# Editing a minibinder against rat glutathione S-transferase alpha-4

The binder covers a largely helical surface on the C-terminal domain of rat glutathione S-transferase alpha-4, where exposed aliphatic and aromatic side chains lie among charged residues and stretches of loop.

Target sequence: DLKERVRIDMYADGTQDLMMMIIGAPFKAPQEKEESLALAVKRAKNRYFPVFEKILKDHGEAFLVGNQLSWADIQLLEAILMVEEVSAPVLSDFPLLQAFKTRISNIPTIKKFLQPGSQRKPPP

Starting binder, 83 residues in three helices: MSQEEFIEEFKKLMKEYKKYLRRLKRKLDKNGGGYIKDEKTLNVLLALNEALREIWYFLANGELTPETAKEIIKYMKEQMKKI

The predicted pose of the binder on its target:
């Protein structure tokens, strides 16, 4: 399980920089905001999502690591959702990530949080 | 609050959130090797992620009001105290 723990932490940490770029973009000068968001989408499509697509392919299971939900799955789902808010068709080249998003989003507790009328959710 | 005050409060919140994530990582490693084994921990993580996305969404669309900003920051701080 040490190998699994290291992988879980590595995958979760790997999404952090991408999420922070997106979260931080609105605080930049107006001209730099659009460039920063475009860069975040480019990095997602060219680096992050291809790596995670391969991880899912090589692992062949429902989750990123092992056969149980880990915080890596939650953080990847959030990174996907944040990138999709910037550019809706980002997953078109990543069928395993599309399936992953659907699968994790339909876990009952997570589904409840993602539905309209939950405690805190983005407006439609 | 003013936009400058919100930016400063948000920067403080993000530092607190990063520290919180390090503590949560240690807890998950200790209790389950990084797997999420209890609903309380899952609910807190999901609530924090949803709040960050909500702040981002409203900011990106120019729709964040001072009242909404305060509410979301308070909500995140409350969630980080639960575990």
């Amino acid at each position: 399980d040490l190998k699994e723990r290291v992988r879980i932490d590595m995958y979760a940490d790997g999404t952090q920089d991408l999420m922070m770029m997106i979260i931080g973009a609105p605080f930049k000068a107006p001209q730099e905001k659009e460039e920063s968001l475009a860069l975040a989408v480019k990095r997602a499509k060219n680096r992050y999502f291809p790596v995670f697509e391969k991880i899912l392919k090589d692992h062949g299971e429902a989750f990123l690591v092992g056969n149980q939900l880990s915080w890596a799955d939650i953080q990847l789902l959030e990174a996907i959702l944040m990138v999709e808010e910037v550019s809706a068709p980002v997953l078109s080249d990543f069928p395993l990530l599309q399936a992953f998003k659907t699968r994790i989003s339909n876990i009952p507790t997570i589904k409840k949080f993602l539905q309209p009328g939950s405690q805190r959710k983005p407006p439609p | 609050m003013s936009q400058e005050e919100f930016i400063e409060e948000f920067k403080k919140l993000m530092k607190e959130y990063k520290k919180y994530l390090r503590r949560l990582k240690r807890k998950l490693d200790k209790n389950g090797g990084g797997y999420i084994k209890d609903e309380k921990t899952l609910n807190v993580l999901l609530a924090l992620n949803e709040a960050l996305r909500e702040i981002w969404y409203f900011l990106a669309n120019g729709e964040l009001t001072p009242e909404t900003a305060k509410e979301i920051i308070k909500y995140m701080k409350e969630q980080m105290k639960k575990i």

All structures and binding verdicts here come from computation, not experiment. Each step edits the best design so far and is compared with it.

## Step 1: L46->F

Binder L46, on helix 2, rests against target I74, T109, I110 and F113. With phenylalanine there, the modelled interface deteriorates sharply. The ring leaves target T109 and reaches L77 and E78, while distant binder F6 loses target F27. The extra bulk probably disturbs how the binder sits, and L46 stays.

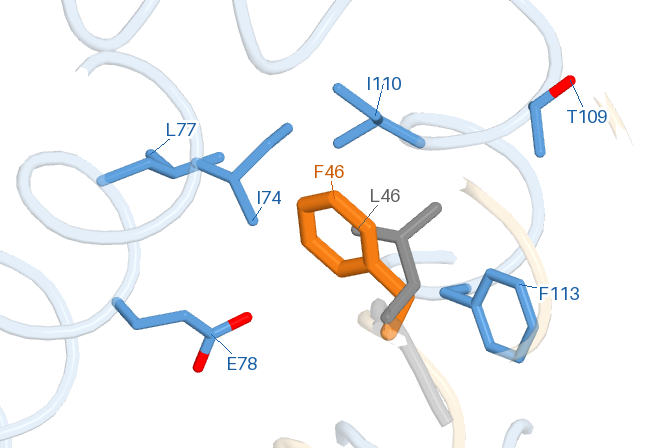
L46->F among target I74, L77, E78, T109, I110 and F113, with the old side chain gray, the new one orange and target residues blue. Throughout, dashed lines are the polar contacts of just the one model drawn; the description keeps to bonds found in a majority of the models.

## Step 2: M14->L and K18->I

On binder helix 1, M14 lies against target M20, and K18 only grazes target Q16 and M20. The pair is predicted to boost binding and is carried forward. L14 keeps the M20 contact and I18 finds no lasting partner. Binder L52 gains target M20, and binder K25 moves its salt bridge from target D13 to D9. A small resettling may explain the gain, but neither edit can be credited alone.

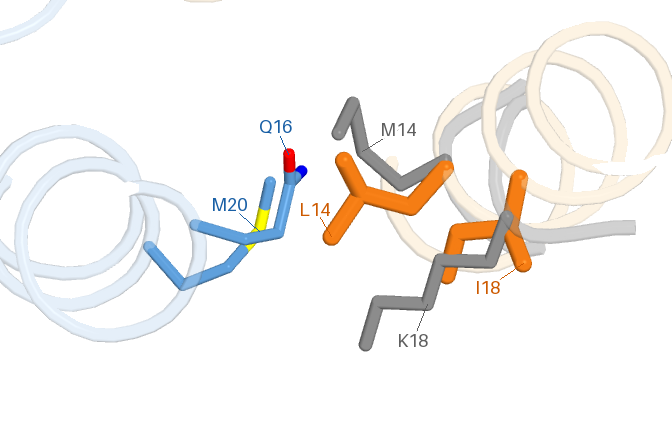
M14->L and K18->I near target Q16 and M20.

## Step 3: Y35->F

Binder loop residue Y35 hydrogen-bonds to target E4 and nestles against I8, V65, Q68 and S70. Removing its hydroxyl leaves predicted binding about level, so tyrosine stays. F35 loses the hydrogen bond but retains the packing and adds target G66, suggesting that the ring does most of the work.

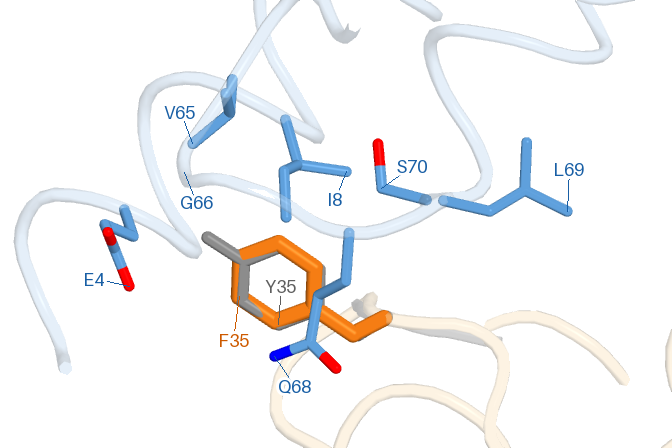
Y35->F beside target E4, I8, V65, G66, Q68 and S70.

## Step 4: L45->Y

From binder helix 2, L45 touches target W71 and I74. Tyrosine is predicted to diminish binding and is dropped. Y45 meets only W71, so the larger, more polar side chain probably fits this space poorly.

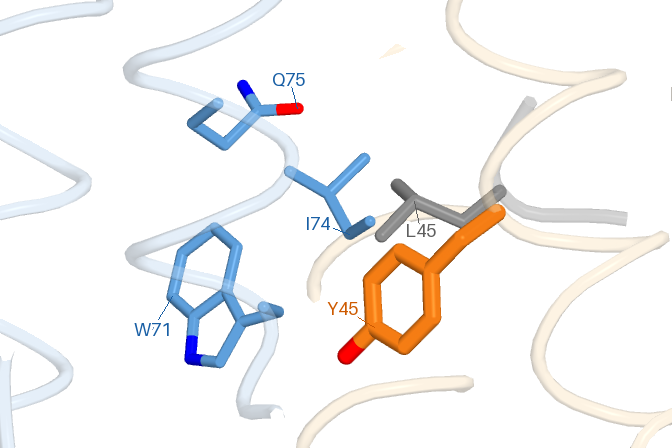
L45->Y with target W71, I74 and Q75.

## Step 5: Y35->F and Y57->H

Binder Y35 sits by target E4 and I8, while binder Y57 lies on target P123 and P124. The modelled interface deteriorates, and neither edit is kept. F35 packs much as before, but H57 gives up the prolines for a hydrogen bond to target E85. Since Y35->F alone is neutral, the likely cost is at 57, where a larger aromatic face suits proline rings.

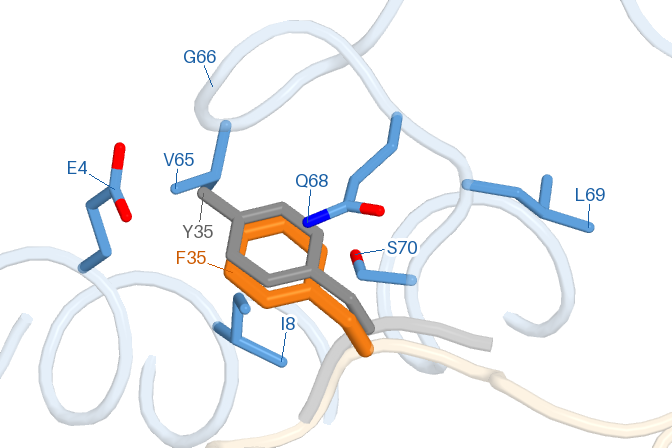
Y35->F with target E4, I8, V65, Q68 and S70.

## Step 6: Y35->F and E54->D

The Y35 edit beside target E4 now accompanies a shortening of binder E54, which forms a salt bridge with target K121. Predicted binding hardly moves, and the pair is set aside. F35 again holds its packing, while D54 scarcely reaches K121. The bridge seems dispensable, perhaps because binder Y57 now touches that lysine.

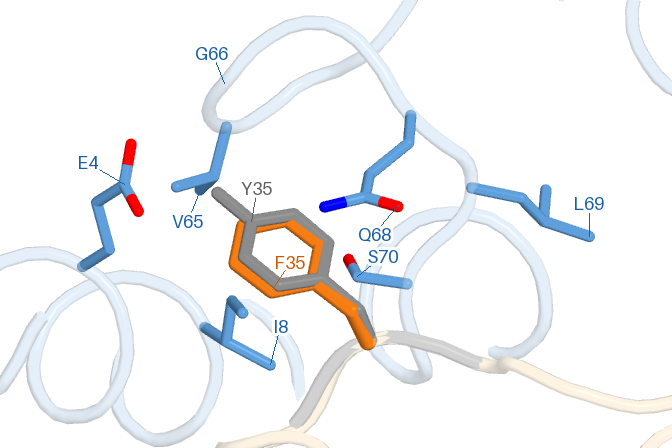
Y35->F against target E4, I8, V65, G66, Q68 and S70.

## Step 7: N43->I

Binder N43 just brushes target T109. With isoleucine the modelled interface is about as good as before, and the edit is not retained. I43 makes no persistent contact, so its hydrophobic surface apparently has nothing to cover.

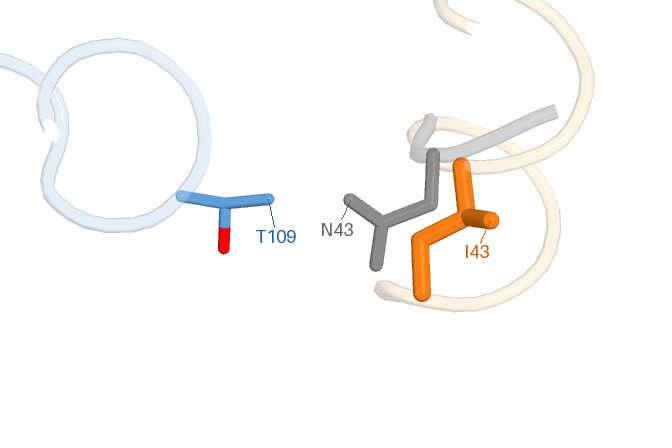
N43->I near target T109.

## Step 8: I7->Y and I36->Y

Binder I7 touches target F27. Binder I36 lies along target L69, S70 and W71, sharing a backbone hydrogen bond with L69. Together the tyrosines are predicted to diminish binding, so both isoleucines stay. The old contacts survive and Y36 adds target I74, but binder E50 loses its hydrogen bond to target K121, and binder Y57 slips off target P124. Added bulk may shift the binder, though either edit could be responsible.

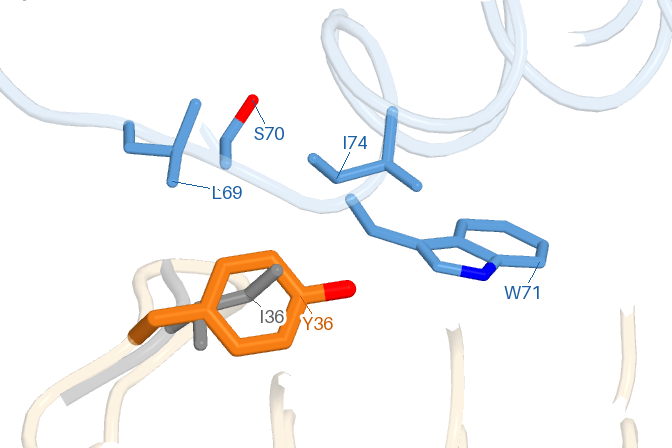
I36->Y alongside target L69, S70, W71 and I74.

## Step 9: L14->M and Y35->H

Binder L14 contacts target M20, and binder Y35 covers the patch around target I8 and V65. Here the modelled interface deteriorates badly, and both edits are discarded. M14 still meets M20. H35 hydrogen-bonds to target E4 and the backbone of Q68 and L69, but loses V65. A smaller, polar ring plausibly covers this patch less well, although undoing part of step 2 may also contribute.

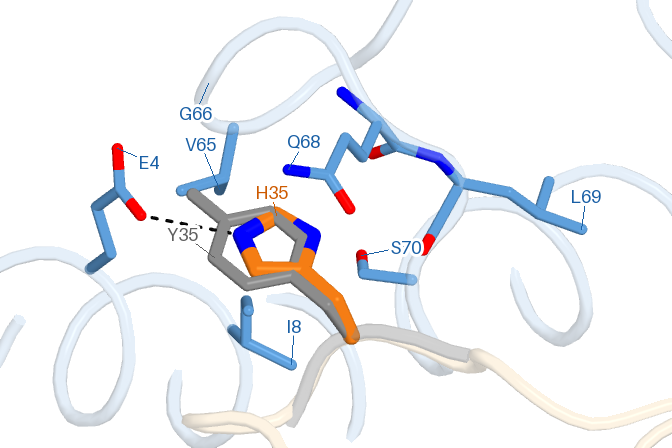
Y35->H among target E4, I8, V65, Q68, L69 and S70.

## Step 10: R53->K

Binder R53 forms salt bridges with target E78 and E85, lies against the like-charged R120 and hydrogen-bonds to the K121 backbone. Lysine makes little difference to predicted binding, and arginine remains. K53 keeps only the E85 bridge, which suggests that a positive charge reaching this acidic patch is enough.

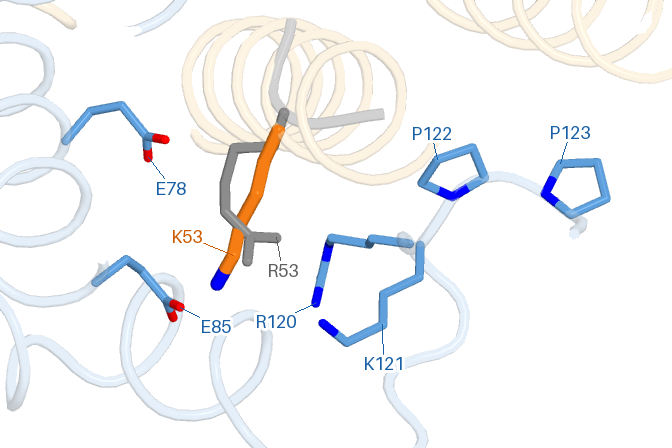
R53->K with target E78, E85, R120 and K121.

## Step 11: R53->L and L59->D

Binder R53 pairs with target E78 and E85, while binder L59 leans on target P26 and F27. These edits are predicted to diminish binding greatly and are not kept. L53 touches target M82 and E85 without a salt bridge. D59 loses F27, though it pairs with target K33. Removing a charge beside acids and adding one beside a hydrophobic patch could both be costly, and the effects cannot be separated.

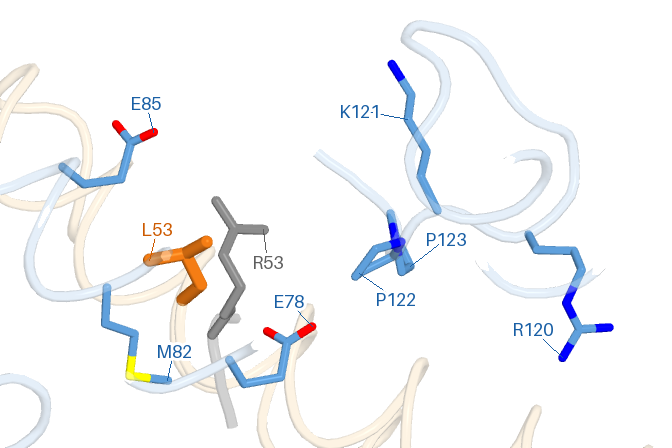
R53->L with target E78, M82, E85, R120 and K121.

## Step 12: E39->N

Early in binder helix 2, E39 hydrogen-bonds to target T109. The modelled interface holds steady with asparagine, and the best design so far stands. N39 also bonds to T109, so a polar group seems sufficient, charged or not.

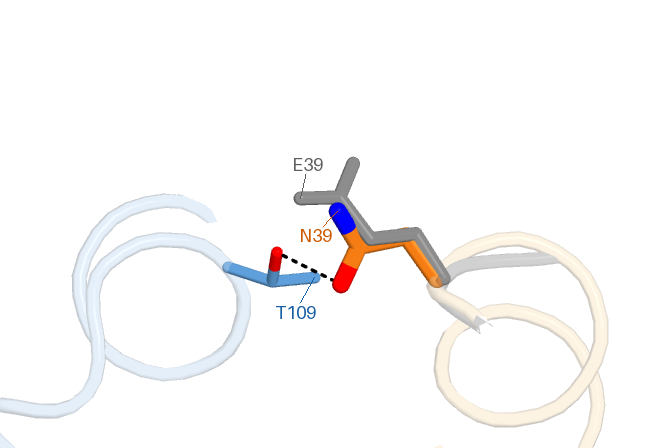
E39->N beside target T109.

## Step 13: L45->A

Binder L45 is seated against target W71 and I74. When it is trimmed to alanine, the modelled interface improves, and the edit is carried forward. A45 touches only W71, but binder L24 and L48 now reach that tryptophan, and binder I36 reaches I74. Binder I7 and F10 meanwhile leave target F27. A small residue probably lets its neighbours close around W71, which also fits the loss with tyrosine.

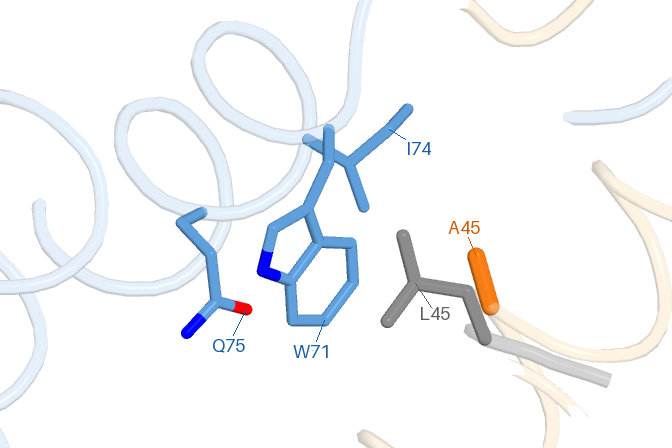
L45->A with target W71, I74 and Q75.

## Step 14: R53->V and N61->R

Binder R53 now bridges to target E85 and contacts R120 and K121, while binder N61 only skims target P124. The modelled interface deteriorates steeply, and the pair is rejected. V53 lies against target E78 and M82, and R61 remains marginal. Loss of the charge at 53 is the likelier cause, consistent with the lysine and leucine results, but it is not isolated here.

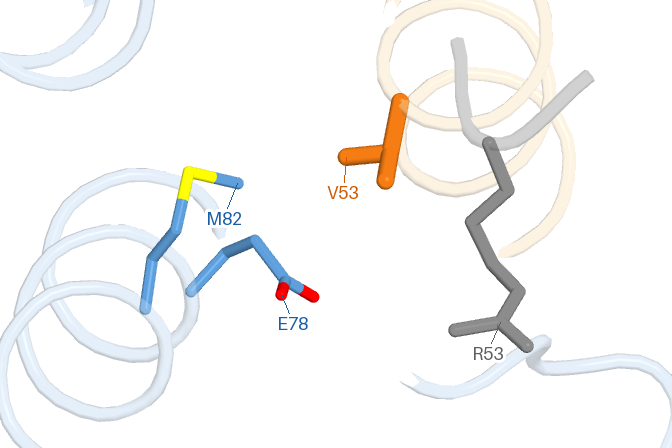
R53->V near target E78 and M82, with the old binder superimposed on the new pose.

## Step 15: I72->M

From binder helix 3, I72 contacts target F27. Methionine is predicted to diminish binding, so isoleucine stays. M72 has no stable hold on the target. Binder I7 and F10 return to F27, while binder L48 loses target W71 and binder I36 loses target I74. The branched isoleucine may help maintain the arrangement reached in step 13.

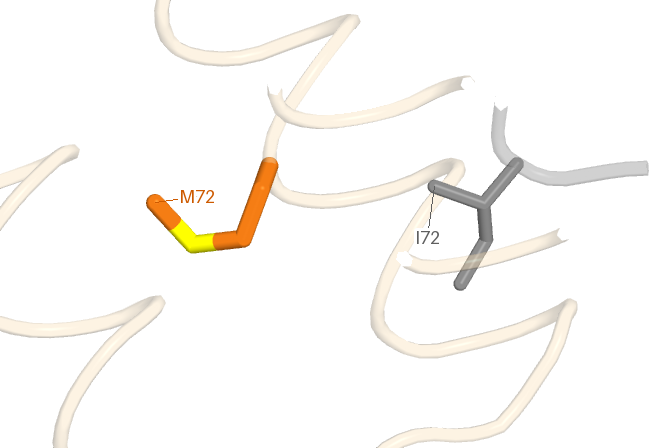
I72->M, with the old binder superimposed on the new pose and no target residue near enough to draw.

## Step 16: L21->R

Binder L21, on helix 1, has no consistent contact with the target. Predicted binding is essentially unchanged with arginine, which is not adopted. R21 only grazes target Q16, although binder Y17 gains a hydrogen bond to it. The position seems too peripheral to matter much.

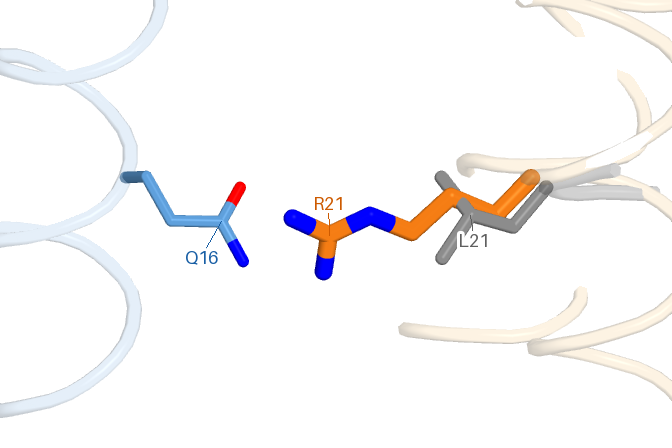
L21->R near target Q16.

## The design with M14->L, K18->I and L45->A

The overall best design comes from step 13. Together its edits are predicted to boost binding greatly over the start, and its interface is modelled with confidence.

Final sequence: MSQEEFIEEFKKLLKEYIKYLRRLKRKLDKNGGGYIKDEKTLNVALALNEALREIWYFLANGELTPETAKEIIKYMKEQMKKI

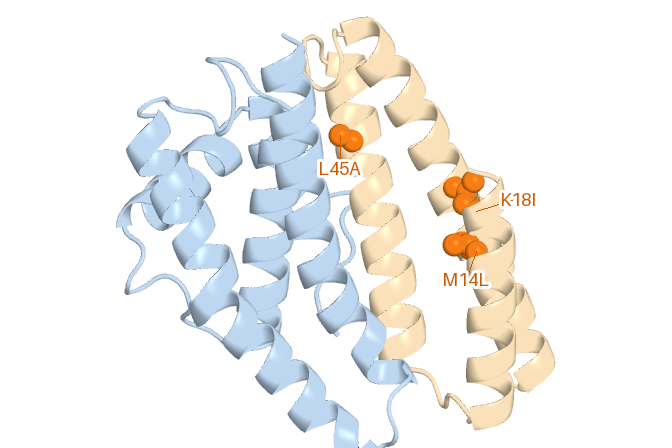
The whole final complex, with the target pale blue, the binder pale orange and the side chains changed by M14->L, K18->I and L45->A as orange spheres.

## What this target wants from a binder

The predictions favor close hydrophobic packing around target W71 and I74, with a small residue at binder 45 surrounded by aliphatic L24, L28, I36, L42 and L48. Binder G34 and I36 hold the loop through backbone hydrogen bonds, and position 35 does equally well with tyrosine or phenylalanine. On helix 1, L14 and I18 are favored as a pair.

Along binder helix 2, the models prefer leucine at 46 against target I110 and F113, and probably a positive charge at 53 near target E85 and tyrosine at 57 on the target prolines. Binder N49, L52 and W56 also engage the target but are untested. Target F27 is covered by aliphatic side chains, including binder L59 and I72.

The predictions argue against aromatic bulk at binder 45 or 46 and methionine at 72. Paired edits also cast suspicion on histidine at 35 or 57, a hydrophobic residue at 53, aspartate at 59 and tyrosines at 7 and 36. The edits tried at 21, 39, 43 and 54 make little predicted difference.